# Mutating a nanobody against a Streptomyces SseB domain protein

The target is an SseB protein N-terminal domain-containing protein from Streptomyces.

Target sequence: MRREFTALLGEFRRTAVLLPLSDDGLPLAGDFGGVRWLYTFSDEAALARFAAARGAADQEWAYERVLGARLLDAVAPALRVPCGMAVDVASPGDELLLPPISGVVPDAVAVDAGAYGEGNEQ

Starting nanobody, numbered sequentially along the chain: EVQLVESGGGLVQPGGSLTLSCAASGSISSNNAMAWYRQAPGKKRELVAGIIVLGFELYMDSVKGRFTISRDNAKNSVYLQMNSLRAEDTAVYYCAASRGRNSLFSLDYWGQGTLVTVSS

Predicted structure:
């Protein structure tokens, strides 16, 4: 089971995913549990399903195509808040949460490595 | 096929404690995300706490520090320890689980709920 997650994480890191932007030009995100979750999508069909689920199917979405590794290793650390990925939300069976913990993001910004002072249980 | 059965709800005074339990029947993997949702009268169902891959725990802001989610894979169960209870915690609490992928946003299995009432 840990091997399955490691394989999914590796696949994400090697994939250029879509990162939609909010009206202010920042990554589209939701906050829950002290973590900023960036919405990311494997392809335009997945983004379209998300937009439809939110009642925004007719809205044009600005997005950037970004390598998953760059999101985890550079973009998330630059936000200076605990940051994870919510992948393919509204695509049942394909959804994946990548939490900001050691082994997923750099230790300097991992909540379980003491980076933000209020990490999850270790 | 998974069935989720909650228990442990009841009437408790403000400041009290309560432990909710959720027993899963059928095959549920430790990789499946599990969560507690609640619904107060006249309000939408809201995510209270979740436990996802590698045991990562998430809590809504108003319960953080007061509630603890835990998982016992040997008993195929998840728990919610609720301390320092307040009137606003009164709700029906639902156990939920995802079907395979690690998600708290599209939960596939739901229990019938257990009522928690926090009142003098």
């Amino acid at each position: 089971m840990r091997r399955e997650f490691t394989a999914l994480l590796g696949e994400f890191r090697r994939t250029a995913v879509l990162l939609p932007l909010s009206d202010d030009g920042l990554p589209l995100a939701g906050d829950f549990g002290g973590v900023r979750w960036l919405y990311t999508f494997s392809d335009e069909a997945a983004l379209a399903r998300f937009a439809a689920a939110r009642g925004a199917a007719d809205q044009e979405w600005a997005y950037e195509r970004v390598l998953g590794a760059r999101l985890l290793d550079a973009v998330a650390p630059a936000l200076r808040v605990p940051c994870g990925m919510a992948v393919d939300v509204a695509s049942p069976g394909d959804e994946l949460l990548l939490p900001p913990i050691s082994g997923v993001v750099p230790d300097a910004v991992a909540v379980d490595a003491g980076a933000y002072g209020e990490g999850n249980e270790q | 096929e998974v069935q989720l059965v909650e228990s442990g709800g009841g009437l408790v005074q403000p400041g009290g404690s309560l432990t909710l339990s959720c027993a899963a029947s059928g095959s549920i993997s430790s990789n499946n995300a599990m969560a507690w949702y609640r619904q107060a009268p006249g309000k939408k169902r809201e995510l209270v706490a979740g436990i996802i891959v590698l045991g990562f725990e998430l809590y809504m802001d108003s319960v953080k520090g007061r509630f603890t989610i835990s998982r016992d894979n040997a008993k195929n169960s998840v728990y919610l320890q609720m301390n320092s209870l307040r009137a606003e915690d009164t709700a029906v609490y639902y156990c939920a689980a995802s079907r395979g992928r690690n998600s708290l946003f599209s939960l596939d299995y739901w229990g019938q709920g257990t009522l928690v009432t926090v009142s003098s």

Every structure and binding outcome here is a prediction, with no experimental measurement behind it.

## CDR3 and the target loop around E95

Trial 1 makes the binder mutations F56->I/S103->K/S106->H. The variant is dropped, as it is predicted to bind far worse. In the starting design, our first baseline, F56 in CDR2 lies against target V35, P99, P100, I101 and V111, while both CDR3 serines hydrogen-bond to target E95. The mutant cannot be placed reliably on the target, so the damage cannot be traced to any one change.

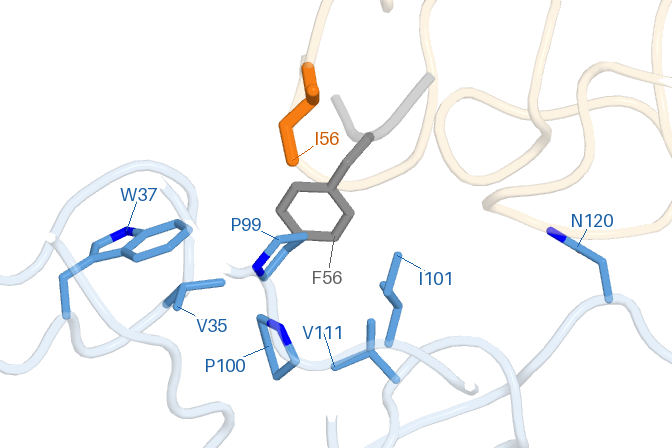
F56->I, with the old side chain in gray, the new one in orange, and target residues including V35, P99 and I101 in blue. In every panel, a dashed line is a polar contact in that particular model; a bond that most other predictions lack is treated as absent in the text.

Trial 2 looks at S106->A. The predicted call is essentially unchanged binding, and the baseline stays. Alanine gives up the hydroxyl that bonds to target E95, and binder R101 and N102 lose hydrogen bonds to the target backbone. A new bond from binder N31 to target E4 may partly compensate.

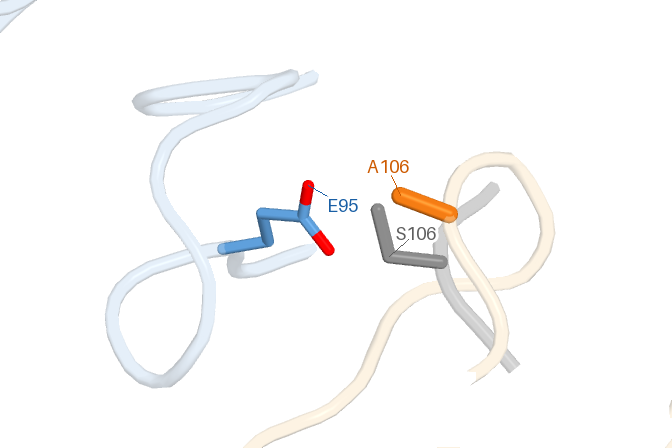
S106->A beside target E95.

Trial 3 is G100->R/R101->V/S103->A. According to the prediction, it makes the binder better at holding the target, and it becomes the baseline. R100 takes over the old R101's hydrogen bond to the backbone of target G93, while V101 makes no lasting contact. A103 still rests on target E95. Nearby, binder L104 gains a backbone hydrogen bond to E95, and binder F105 reaches target F32 and W37. The loop seems better seated, though no single mutation can claim the credit.

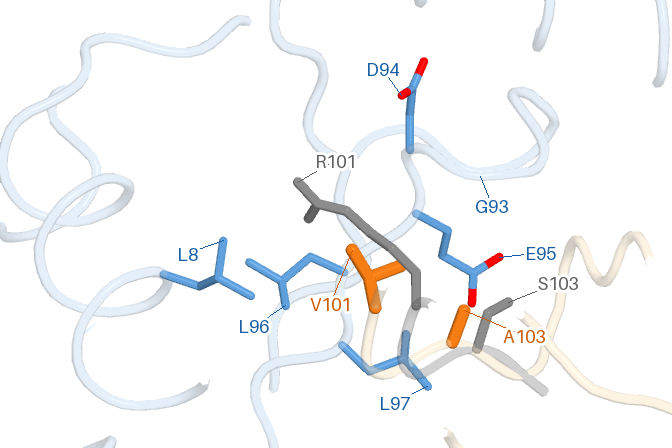
R101->V/S103->A with target L8 and the stretch from G93 to L97.

Trial 4, the S106->G variant, is discarded for much weaker predicted binding. In this baseline, S106 hydrogen-bonds to target E95 and the backbone of A90, and touches target P92. Glycine keeps only a backbone bond to E95, and the recent gains at binder L104 and F105 disappear. Since alanine is tolerated in the starting design, either glycine's flexibility unsettles the loop or the serine matters more in the remodelled CDR3.

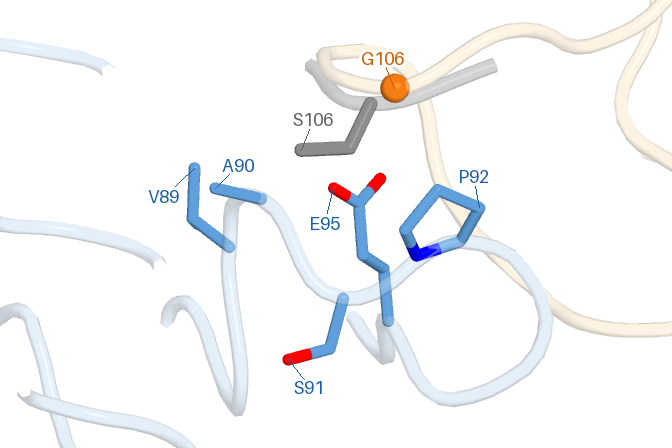
S106->G near target V89, A90, P92 and E95.

## CDR2 and the hydrophobic surface

Trial 5 looks at F56->Y/N102->R, and the predicted call is sharply reduced binding. Y56 keeps target P99 and I101 but loses V35 and V111. In CDR3, R102 abandons the hydrogen bonds to target L97 and turns toward G93 and the acidic D94 and E95, and the binder shifts position. A hydroxyl on a nonpolar patch and an arginine drawn away from the target strand are both plausible causes.

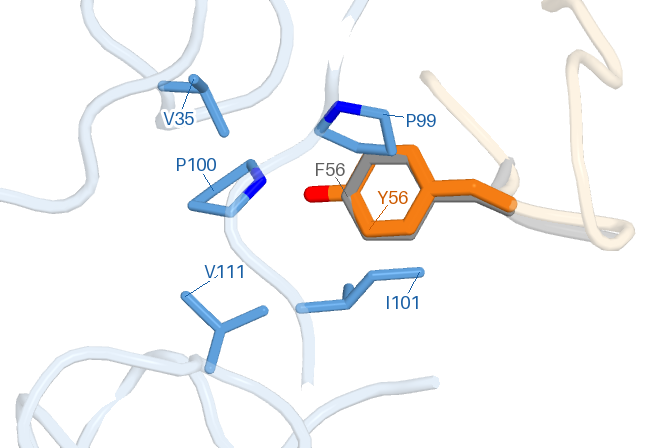
F56->Y among target V35, P99, P100, I101 and V111.

In trial 6, L58->F is predicted to make the binder far worse at holding the target. The leucine nestles against target F32, G33 and W37, whereas the mutant has no dependable bound arrangement. Both side chains are hydrophobic, which suggests that the larger, rigid ring is a poor fit.

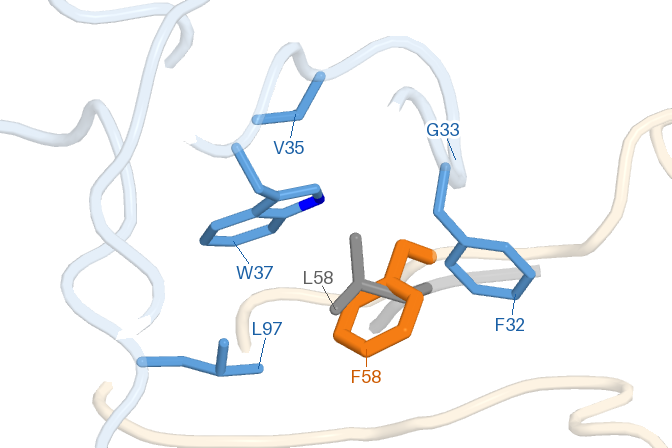
L58->F with target F32, G33, V35, W37 and L97.

## CDR1 and the target's N-terminus

Trial 7, the N31->E/E57->D variant, is a keeper: it is predicted to bind better and becomes the baseline. In CDR1, N31 rests on target M1, while E31 only grazes target R2. Position 57 in CDR2 has no stable contact before or after. Binder R99 picks up target G93, and binder V53 loses target P99. Attraction between the glutamate and R2 might help, but the contacts do not clearly explain the gain.

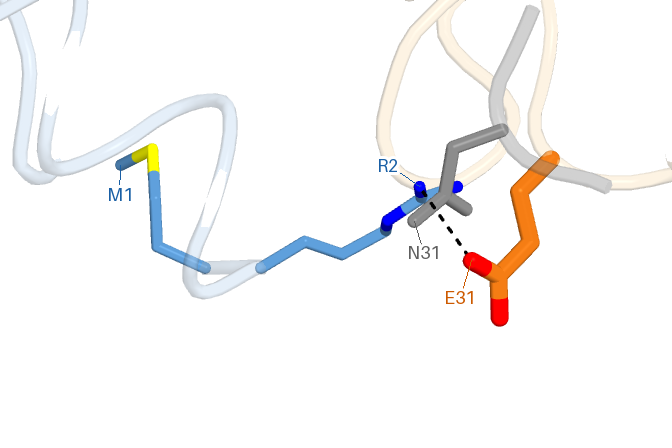
N31->E beside target M1 and R2.

## The patches under binder F56 and F105

Trial 8 examines F56->L/R100->F/D108->Q, which is predicted to reduce binding. Of the phenylalanine's broad patch, L56 retains only a light touch on target P99. F100 moves from target G93 and D94 to L8, and Q108 stays against target P92. Neither keeps its predecessor's hydrogen bond to the G93 backbone, so lost packing and lost polar contacts may both contribute.

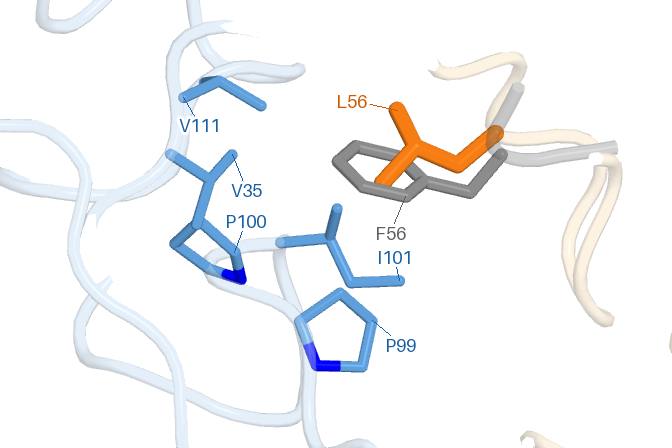
F56->L with target V35, P99, P100, I101 and V111.

Trial 9 is F56->H/F105->I/D108->Y. By the prediction, the binder's hold becomes far weaker. Baseline F105 fills a hydrophobic site lined by target F32, W37, A86, V89 and L97. The mutations shrink that side chain, make position 56 more polar and add bulk beside target P92. Any of these could hurt, and no trustworthy complex emerges to tell them apart.

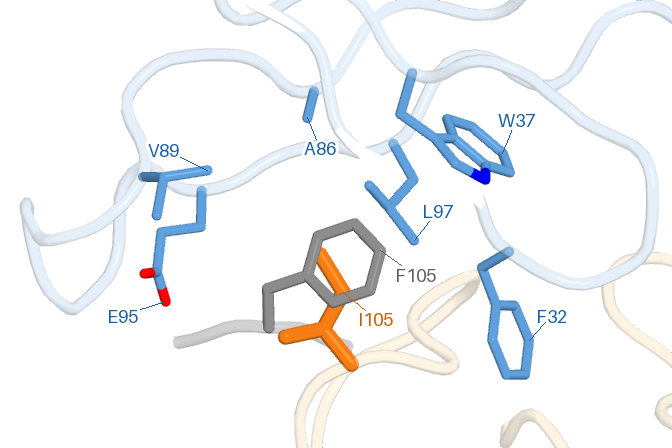
F105->I with target F32, W37, A86, V89, E95 and L97.

## CDR3 along target E95 to L97

Trial 10, the A103->R variant, is dropped, with far worse predicted binding. Alanine sits against target E95, but arginine merely brushes it and G93, despite the complementary charge. Binder L104 loses its backbone bond to E95, binder F105 loses target F32, and binder E31 ends up near the like-charged target E4. A short side chain probably lets the loop lie close to the target.

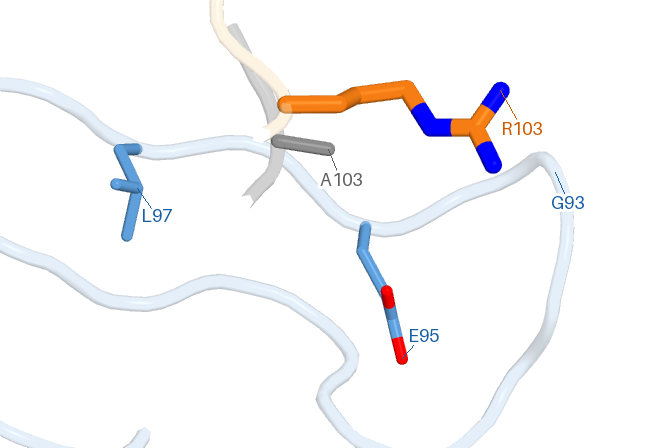
A103->R near target G93, E95 and L97.

Trial 11 looks at F56->Y/R99->Y/N102->W. The predicted call is a large loss of binding. In the baseline, R99 touches target G93, while N102 lies against target F5 and bonds to the backbone of target L97 through both its main chain and its side chain. Tryptophan may be too big for that spot, but the mutant's placement is too uncertain to assign blame.

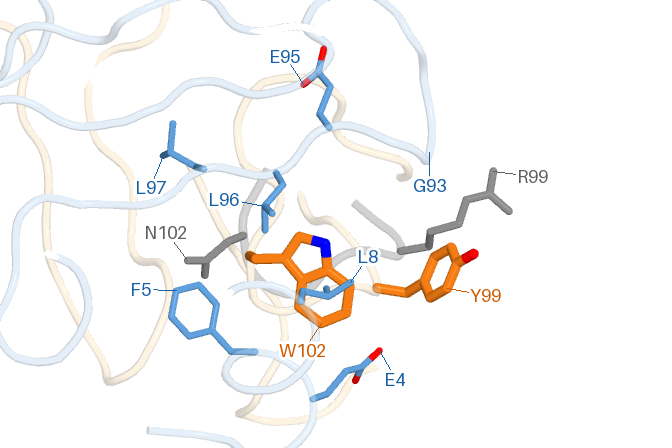
R99->Y/N102->W with target residues including F5, L8, G93 and L97.

In trial 12, N102->F/S106->H is predicted to leave the binder much worse at holding the target. F102 lies on target F5 and L96, and H106 on target V89 and A90. Their main-chain hydrogen bonds survive, but the side-chain bonds to target L97, A90 and E95 are gone. The new packing apparently cannot replace them.

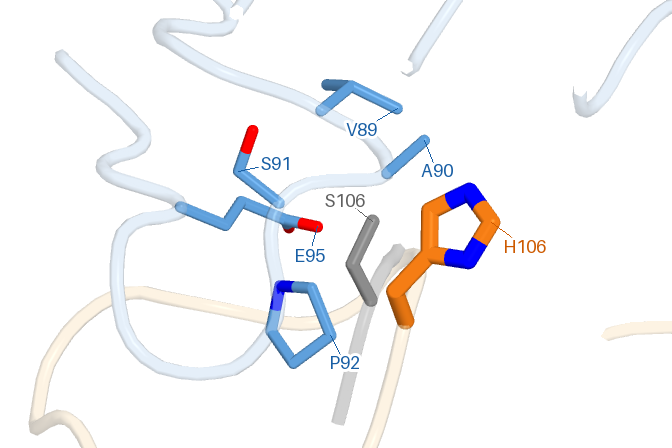
S106->H near target V89, A90, P92 and E95.

Trial 13, the N102->F variant alone, is also rejected for far weaker predicted binding, so this mutation is damaging without the histidine. The ring contacts target F5 and L97 and the main-chain pairing holds, but phenylalanine has no side-chain hydrogen bond to offer. Binder I52 and V53 also lose target P99 and F5, respectively, as though the ring crowds CDR2 away.

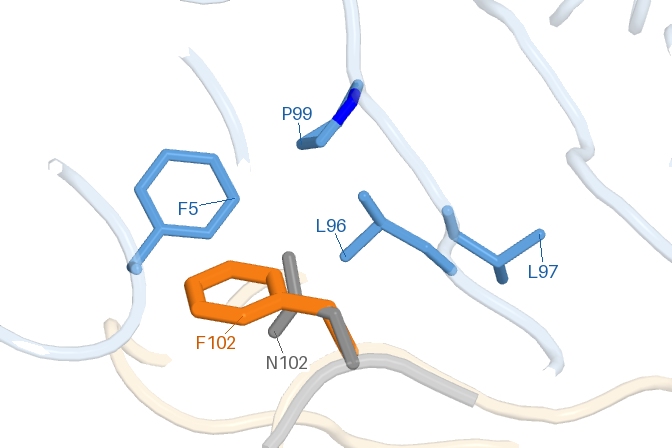
N102->F with target F5, L96, L97 and P99.

Trial 14 tests E31->N/A103->G, and the prediction is reduced binding. The restored N31 touches target M1 and bonds to its backbone. G103 only skims target E95 and L97, and binder S106 loses target P92 and its side-chain bond to E95. Glycine may loosen CDR3, although undoing part of trial 7 could also matter.

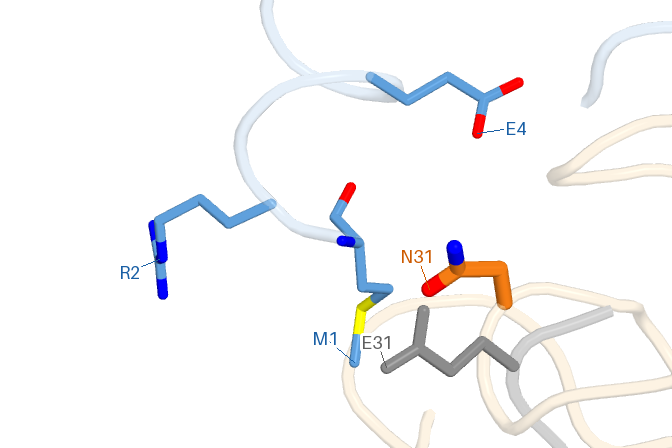
E31->N beside target M1, R2 and E4.

Trial 15 is V53->L/N102->I. According to the prediction, the binder holds the target less well. L53 in CDR2 makes less contact with target F5 than valine does, despite being larger. I102 touches target F5 and L97 and keeps the main-chain pairing, but lacks the side-chain bond. Binder I52, L58 and D108 each lose a contact too, suggesting a poorer fit across the interface.

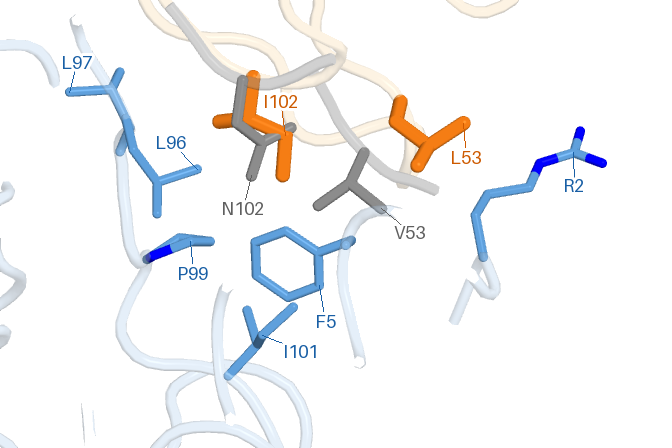
V53->L/N102->I with target residues including F5, L97 and P99.

Trial 16, the N102->Y variant, is dropped because it is predicted to bind worse. Tyrosine keeps target F5 and the main-chain bond to L97, but its distant hydroxyl does not replace the asparagine's side-chain bond. Binder I52 and V53 lose the same contacts as with phenylalanine, again pointing to crowding.

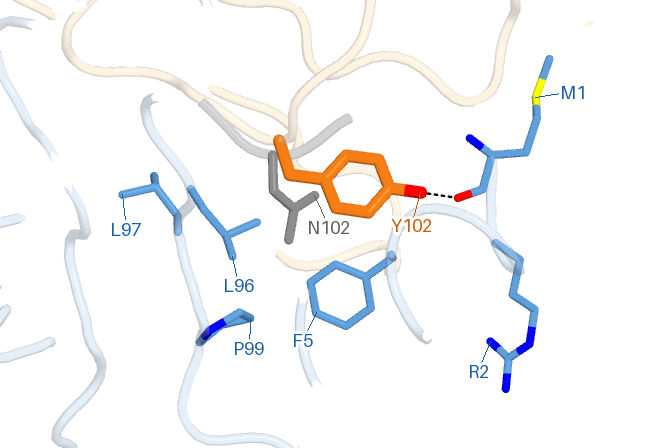
N102->Y with target residues including F5, L96, L97 and P99.

Trial 17 looks at Y59->L/F105->K. The predicted call is greatly reduced binding. Position 59 in CDR2 sits at the fringe of target F32 and G33 either way. K105 loses all of the phenylalanine's hydrophobic packing and keeps only its backbone bond to target E95, while binder L104 and S106 each shed a hydrogen bond. Offering a charge to a nonpolar site is the likelier cause, though it is not tested alone.

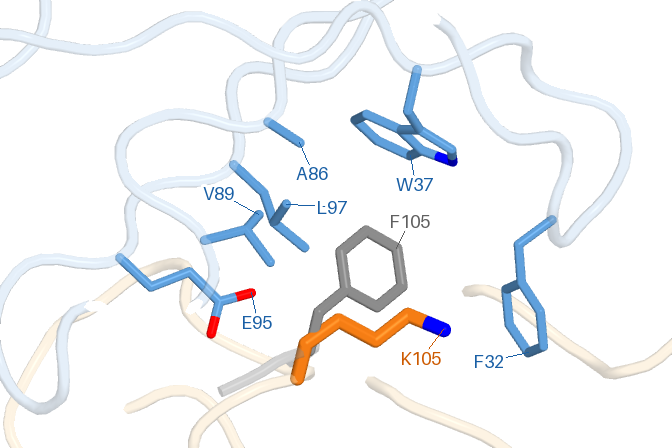
F105->K with target F32, W37, A86, V89, E95 and L97.

In trial 18, N102->S is predicted to make the binder better at holding the target, and it becomes the baseline. Serine preserves the contact with target F5 and both the main-chain and side-chain bonds to target L97, and it adds packing against L97. Its shorter side chain probably does the asparagine's job with a snugger fit.

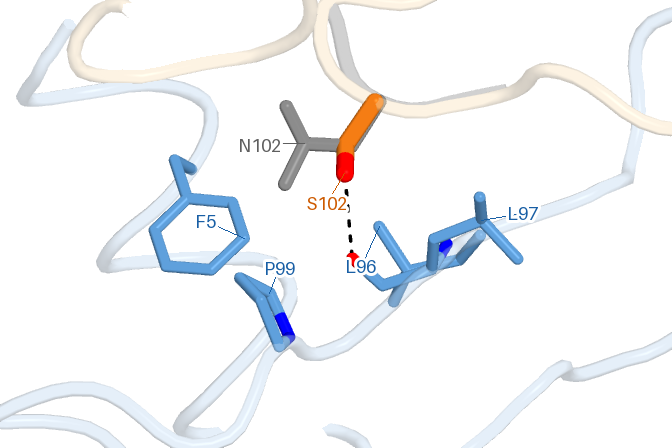
N102->S with target F5, L96, L97 and P99.

## The whole interface

The best design carries N31->E/E57->D/G100->R/R101->V/N102->S/S103->A, from trials 3, 7 and 18. It is predicted to bind far better than the start, and its interface is modelled with confidence.

Final sequence: EVQLVESGGGLVQPGGSLTLSCAASGSISSENAMAWYRQAPGKKRELVAGIIVLGFDLYMDSVKGRFTISRDNAKNSVYLQMNSLRAEDTAVYYCAASRRVSALFSLDYWGQGTLVTVSS

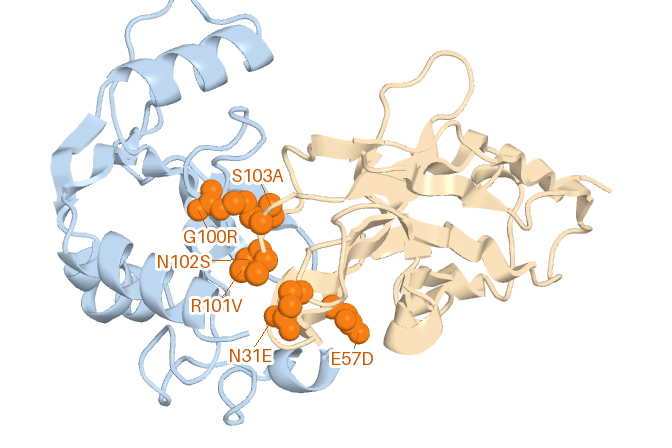
The final complex, with the target in pale blue, the binder in pale orange and side chains that differ from the start as orange spheres.

The predictions favor a CDR3 that lies close along target G93 to L97 and makes hydrogen bonds to the backbone there. Binder position 102 does best with a small polar side chain that can bond to L97, serine ahead of asparagine. Alanine suits position 103, and serine at 106 reaches target A90 and E95. Binder R100 bonds to the backbone of target G93 and D94, and V101 now rests on target E4 and F5. These two and A103 are supported only as a group, as are the acidic residues at binder positions 31 and 57.

The predictions also favor keeping the binder's hydrophobic anchors: F105 against target F32, W37 and L97, L58 beside it, and F56 on target V35, P99, I101 and V111. Every trial that replaces one fares worse, although only L58 is changed alone. The changes to avoid are large or nonpolar side chains at 102, arginine at 103, glycine at 106, phenylalanine at 58 and, most likely, a charge at 105.